# Reshaping a minibinder against a flavohemoprotein

Our target was the globin domain of *Bacillus subtilis* flavohemoprotein.

Target sequence: MLDNKTIEIIKSTVPVLQQHGETITGRFYDRMFQDHPELLNIFNQTNQKKKTQRTALANAVIAAAANIDQLGNIIPVVKQIGHKHRSIGIKPEHYPIVGKYLLIAIKDVLGDAATPDIMQAWEKAYGVIADAFIGIEK

Starting binder: MTEAQRANEIFQQLIPLSMARRYMQSRIRFFEKNLPNDKEAQKTIKEFRKIIKIIRAEESKLIDFL

Predicted starting complex, target first:
């Protein structure tokens, strides 16, 4: 459960990240695939849906963060989103890797605004979102 | 509109759909447990199941973009 200060930080910073989403996904993918080339097949599928899928996970995380205070009300839908990602090969152990590179990309976009408090809030929010997508029920 | 903004719009549409479906599922469970032979409850259950089916189809379409 996230405290109100964390929720406020997330919701106040999300609009900038949404506006610069292509920079985030570009930085995220470039760095992640450099270190983890084994993930290319999961994220670089060529059909129409799978083409957009390489940006979809990052964009879904940002959308979940934008609605972080509502996730508890819609857990079954959040689990269904996680299931869709799992059906294309995204496994629970991939979420810590995704989180590492997504947080780095977020820090890059925020620049001088990326204070330790803001980045800690994003780390906590990502943990909650990833758990929800994985479907951790307990 | 960026892809991130579009994903948020889709997520925003999922919220009220999911909440409506949860409400109707909860009311069905209530009627089945407490009023299993009541004619009006059975009519309501039938209507709610029809609406839930429509909502689930729309949820599935939206989730395909996330």

Every structure and binding outcome here was predicted by computer, not measured.

## Along the binder's first helix

The first step changed arginine 22 to methionine, and the variant was predicted to bind more strongly than the start. Arginine had touched target Asn73 and hydrogen-bonded to its backbone. Methionine lay against target Pro76 instead, whose nonpolar ring plausibly suited it. This became the reference, the best design so far, on which we built.

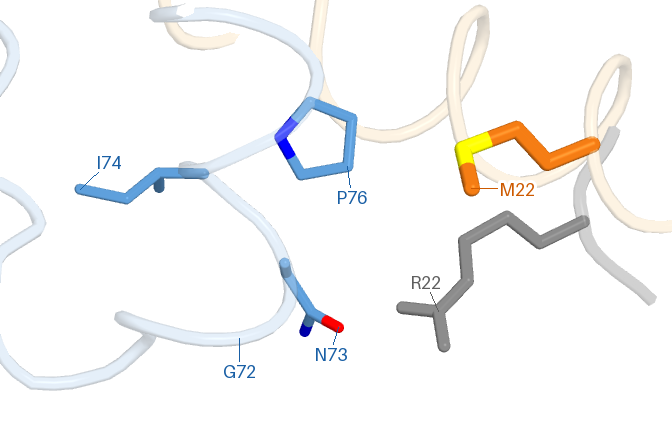
Arginine 22 (old, gray) to methionine (new, orange), near target Asn73 and Pro76 (blue). Dashes in these pictures mark polar contacts in a single prediction; some don't hold up in repeat predictions, and the text doesn't count them.

Next came glutamate 3 to tyrosine and leucine 14 to methionine. Predicted affinity declined, so the reference stayed. Tyrosine packed against target Thr55, and methionine kept leucine's contact with target Val77. Elsewhere, binder Ile15 lost target Asn67, and binder Arg21 lost its hydrogen bond to target Gln80, perhaps outweighing the gains.

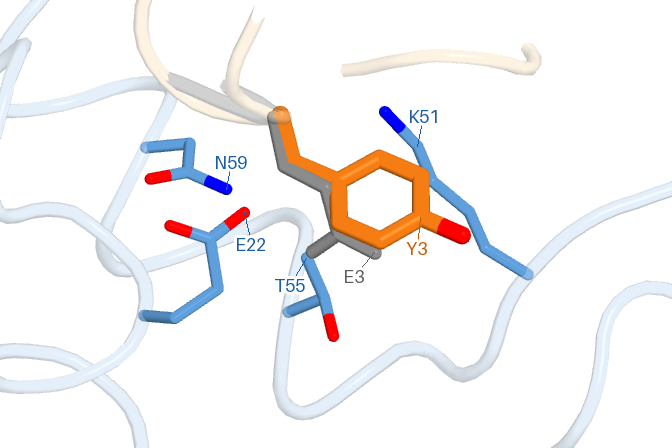
Glutamate 3 to tyrosine, near target Glu22 and Thr55.

With phenylalanine 11 to leucine, glutamine 12 to valine and leucine 14 to tryptophan, the modelled hold loosened greatly, and no reliable pose emerged. Binder Phe11 had nestled among target Ala63, Ala64, Asn67, Ile74, Val77, Val78 and Ile81. Underfilling that largely hydrophobic pocket may have hurt, though valine also could not reproduce glutamine's hydrogen bond to target Asn67.

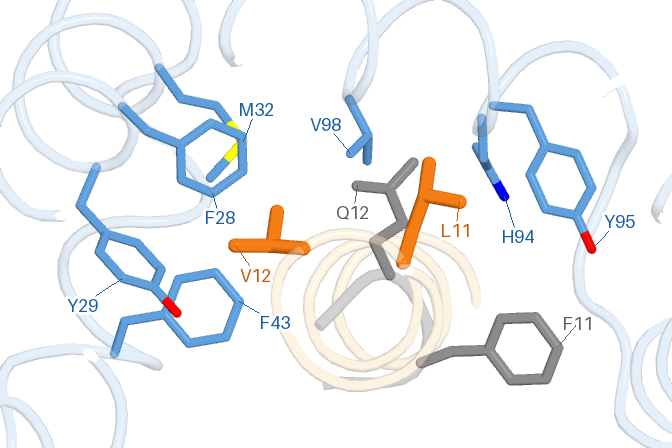
Phenylalanine 11 to leucine and glutamine 12 to valine, old binder overlaid on the new pose, near target Phe28 and Tyr95.

We assessed methionine 19 to arginine, and in the prediction it probably underperformed the reference. Arginine kept the packing against target Asn73 and added a hydrogen bond, so the local contacts offered no explanation. Farther away, binder Ile63 lost target Ile81.

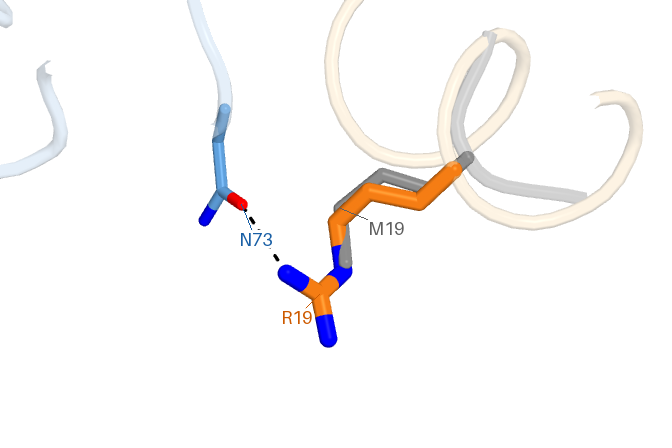
Methionine 19 to arginine, beside target Asn73.

## Around the target's Gln80 and Ile81

The variant with serine 18 to tyrosine, isoleucine 63 to valine and leucine 66 to serine was predicted to bind far less strongly. It could not be placed with confidence. Binder Ile63 and Leu66 had both covered target Ile81, so smaller side chains may have sacrificed hydrophobic packing, although the bulky tyrosine could also have been responsible.

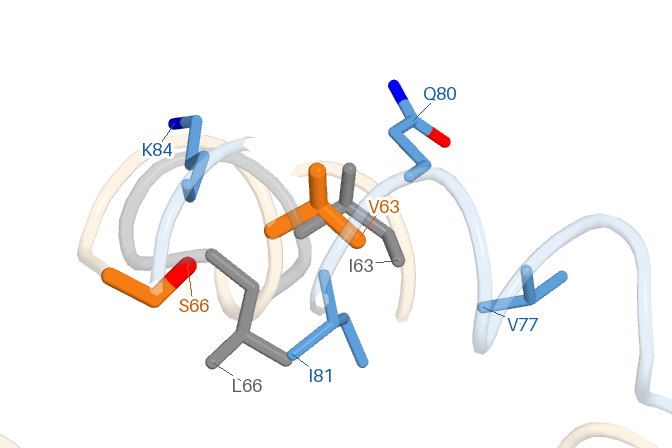
Isoleucine 63 to valine and leucine 66 to serine, old binder overlaid on the new pose, near target Ile81 and Lys84.

For isoleucine 15 to methionine, arginine 21 to asparagine and glutamate 59 to tyrosine, computed affinity fell steeply, again without a trustworthy pose. Isoleucine had packed against target Asn67 and Ile74, while arginine and glutamate, one on each binder helix, had hydrogen-bonded to target Gln80. Disturbing any of these could have mattered.

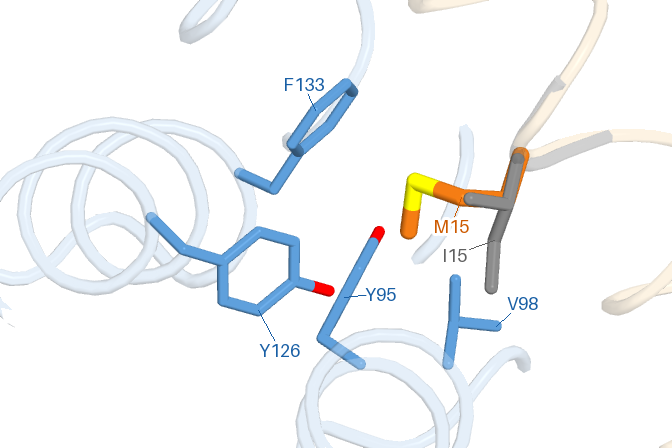
Isoleucine 15 to methionine, old binder overlaid on the new pose, near target Tyr95 and Phe133.

With serine 18 to aspartate, methionine 19 to arginine and leucine 66 to phenylalanine, the predicted hold tightened, giving a new reference. Where serine had only grazed the target, aspartate met Val77 and took over the Gln80 hydrogen bond from binder Arg21. Binder Arg19 stayed against target Asn73. The terminal phenylalanine kept leucine's contacts, reached target Ala60 and added a backbone hydrogen bond to target Gln53. Its larger nonpolar surface may have helped, but this step could not apportion credit.

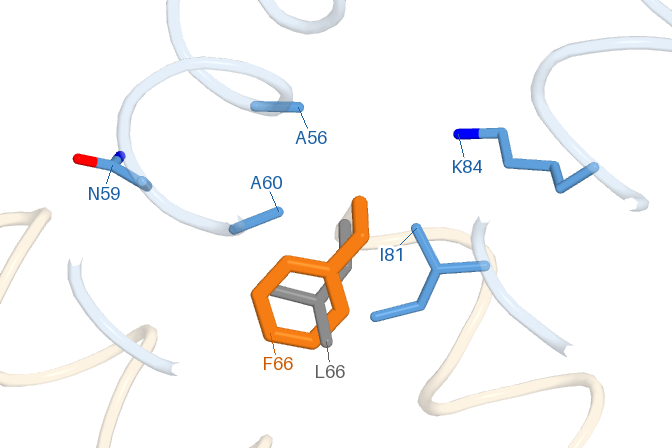
Leucine 66 to phenylalanine, near target Ala60 and Ile81.

## From the target's Gln18 to its Ile74

We assessed alanine 4 to serine with aspartate 18 to serine, and the modelled binder performed like the reference, which we kept. Either residue at binder position 4 touched target Gln18. Binder Arg21 recovered the bond to target Gln80 that aspartate gave up, possibly compensating.

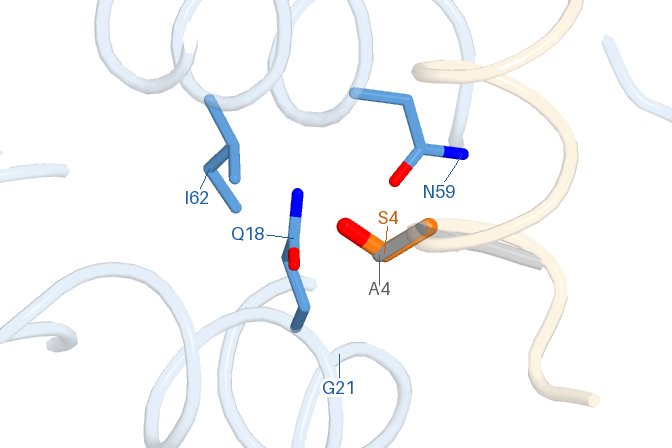
Alanine 4 to serine, near target Gln18 and Asn59.

The variant with glutamine 12 to serine, isoleucine 15 to glutamine and glutamate 59 to tyrosine was predicted to bind much more weakly. Target Asn67 lost its hydrogen bonds from binder positions 8 and 12, and target Gln80 those from 18 and 59. A polar glutamine also now faced hydrophobic target Ile74. Both kinds of change plausibly contributed.

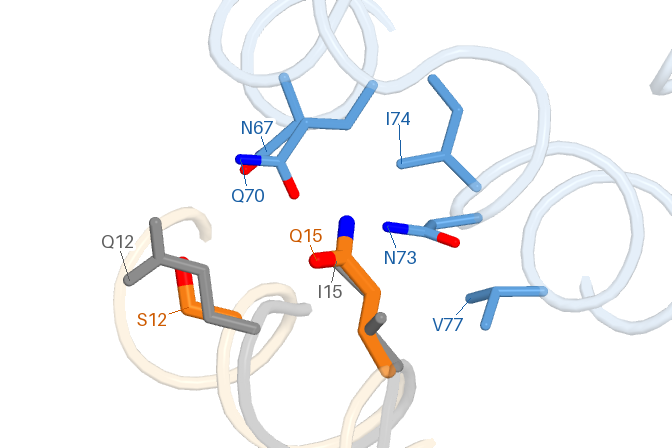
Isoleucine 15 to glutamine and glutamine 12 to serine, near target Asn67 and Ile74.

Then came phenylalanine 11 to tyrosine, aspartate 18 to leucine and arginine 19 to tyrosine. Expected affinity dropped sharply, and the pose was too uncertain to read. Burying a hydroxyl in the phenylalanine's pocket may have been costly, but leucine also lacked aspartate's ability to hydrogen-bond to target Gln80.

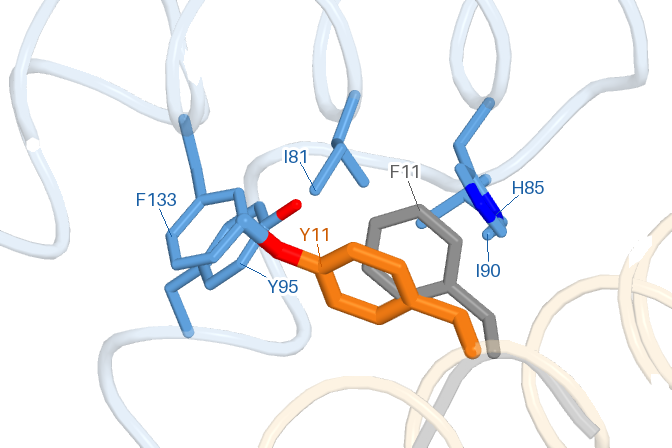
Phenylalanine 11 to tyrosine, old binder overlaid on the new pose, near target Ile81 and His85.

## The binder's C-terminal end and position 18

With isoleucine 63 to phenylalanine, the computed hold stayed about the same, and the reference stood. The ring added packing against target Val77 and Ile81, while binder Phe66 lost its backbone hydrogen bond to target His85. Extra bulk on the second helix apparently just traded contacts.

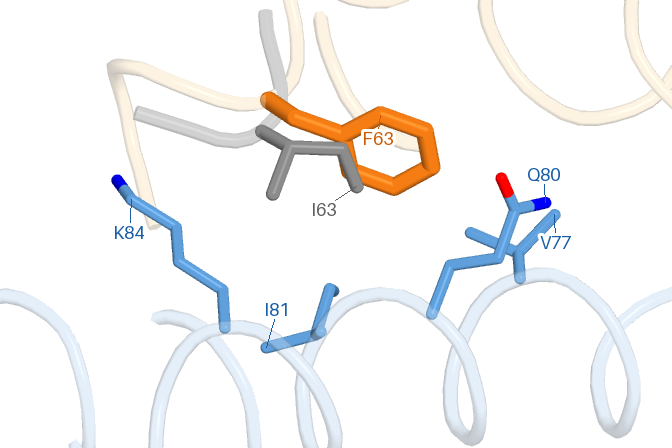
Isoleucine 63 to phenylalanine, near target Val77, Gln80, Ile81 and Lys84.

We assessed aspartate 18 to serine alone, and it was predicted to match the reference, so aspartate stayed. Serine made little contact, and binder Arg21 again bonded to target Gln80. That suggested aspartate had not driven the earlier gain.

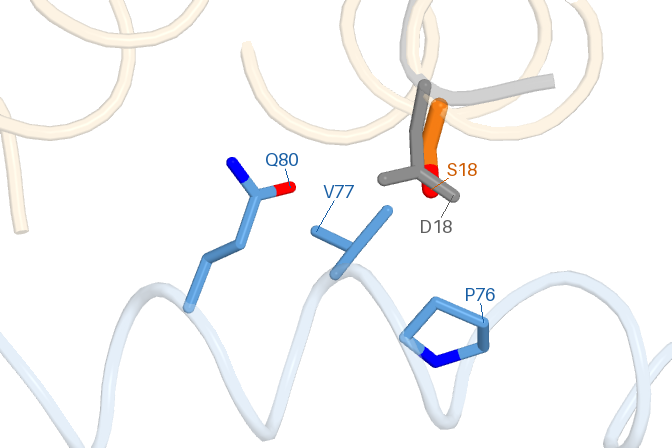
Aspartate 18 to serine, near target Pro76, Val77 and Gln80.

The variant with glutamine 5 to glutamate, aspartate 18 to serine and phenylalanine 66 to glutamine bound far less strongly in the prediction. Binder residue 66 kept target Ile81 but lost Ala60 and its backbone hydrogen bonds, while binder residue 5 lost its bond to target Gln19. Since serine alone had been neutral, suspicion fell on the missing ring, the new charge, or both.

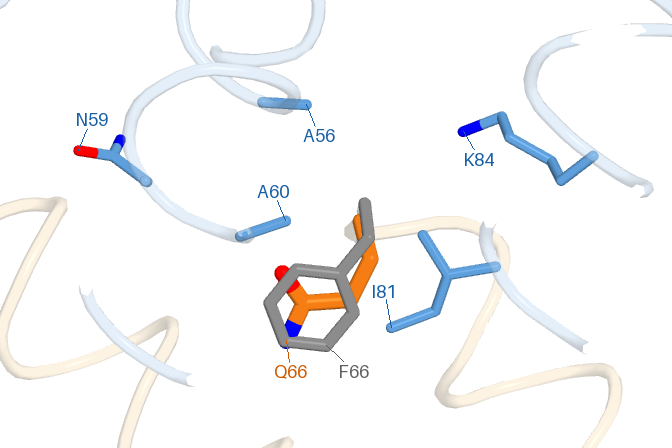
Phenylalanine 66 to glutamine, near target Ala60 and Ile81.

## Near the target's Asn59 and Pro76

For alanine 7 to phenylalanine, asparagine 37 to aspartate and aspartate 64 to glutamate, predicted affinity improved slightly, and all three entered the reference. The ring reached target Ala56 as well as Asn59, and binder Glu3 gained hydrogen bonds to target Thr55 and Asn59. Binder loop residue 37 made no lasting contact, and residue 64 kept its backbone bond to target Lys84.

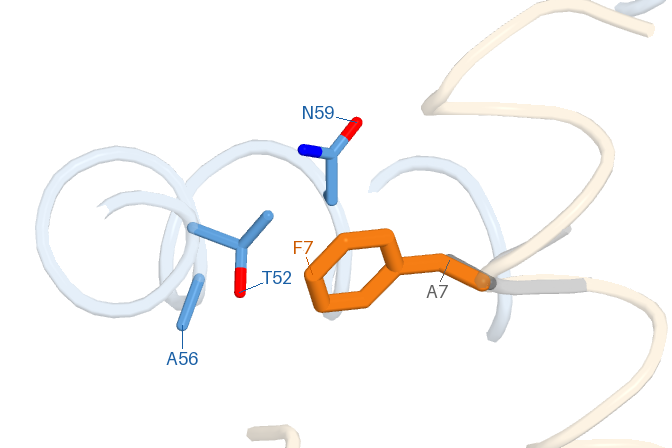
Alanine 7 to phenylalanine, near target Thr52, Ala56 and Asn59.

With methionine 22 to arginine and arginine 56 to lysine, the modelled hold tightened slightly, and we carried both forward. By now methionine had lost steady contact with the target, whereas arginine lay against target Pro76. Reaching that proline may have mattered more than residue identity, although the replacement at 56, without steady contact either way, could not be excluded.

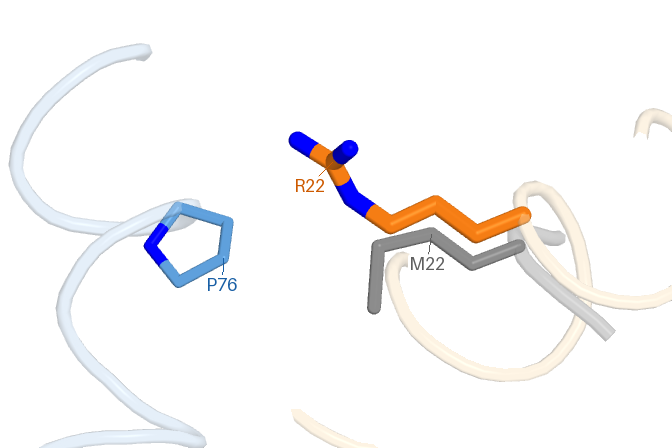
Methionine 22 to arginine, beside target Pro76.

We assessed alanine 4 to serine with glutamate 59 to isoleucine, and the binder was predicted to underperform the reference. Serine still touched target Gln18, but isoleucine could not keep glutamate's hydrogen bond to target Gln80, and binder Phe11 lost target Val77 and Val78. As serine had been tolerated earlier, position 59 seemed the likelier cause.

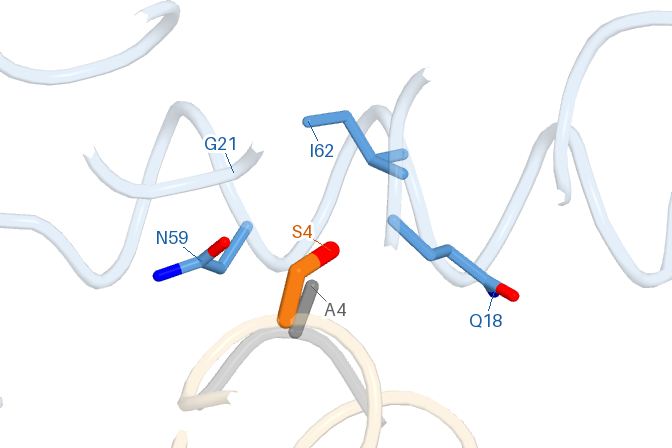
Alanine 4 to serine, near target Gln18 and Ile62.

The variant with phenylalanine 7 to alanine was predicted to bind about as strongly as the reference, which we retained. Alanine kept target Asn59 but lost Thr52 and Ala56. The ring's extra packing therefore seemed dispensable.

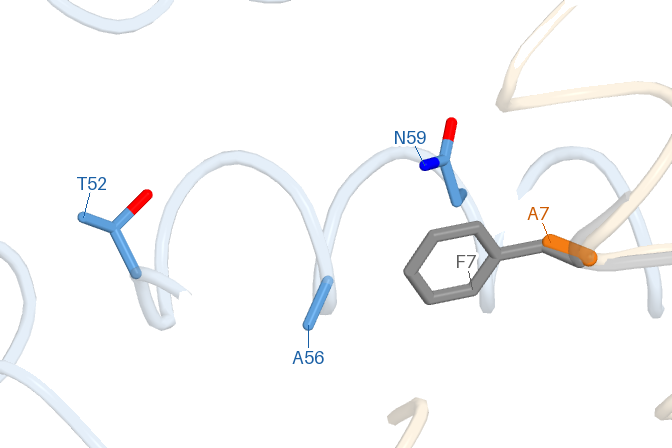
Phenylalanine 7 to alanine, near target Thr52, Ala56 and Asn59.

## The whole interface

The best design came from step 15 and was predicted to bind far better than the start. It carried Phe7, Asp18, Arg19, Asp37, Lys56, Glu64 and Phe66, with Arg22 restored.

Final binder: MTEAQRFNEIFQQLIPLDRARRYMQSRIRFFEKNLPDDKEAQKTIKEFRKIIKIIKAEESKLIEFF

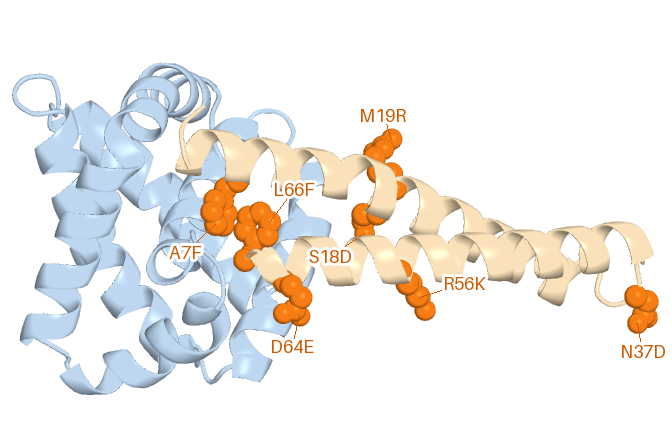
The final complex, target pale blue and binder pale orange, with side chains that differ from the start as orange spheres.

So what did this target want? The predictions favored a hydrophobic center: binder Phe11 in the pocket lined by target Ala63, Ile74 and Ile81, with binder Leu14 and Ile15 alongside. They also favored a large nonpolar residue at 63 and, probably, an aromatic at 66 reaching target Ala60.

Around that center, they favored hydrogen-bonding side chains, with binder Asn8 and Gln12 facing target Asn67 and binder Glu59 facing target Gln80, plus a residue at 22 long enough to reach target Pro76. Binder positions 7 and 18 tolerated small side chains.

What they disfavored, although only in combined replacements, was shrinking or adding polarity to the hydrophobic center, and removing the hydrogen-bond partners of target Asn67 and Gln80.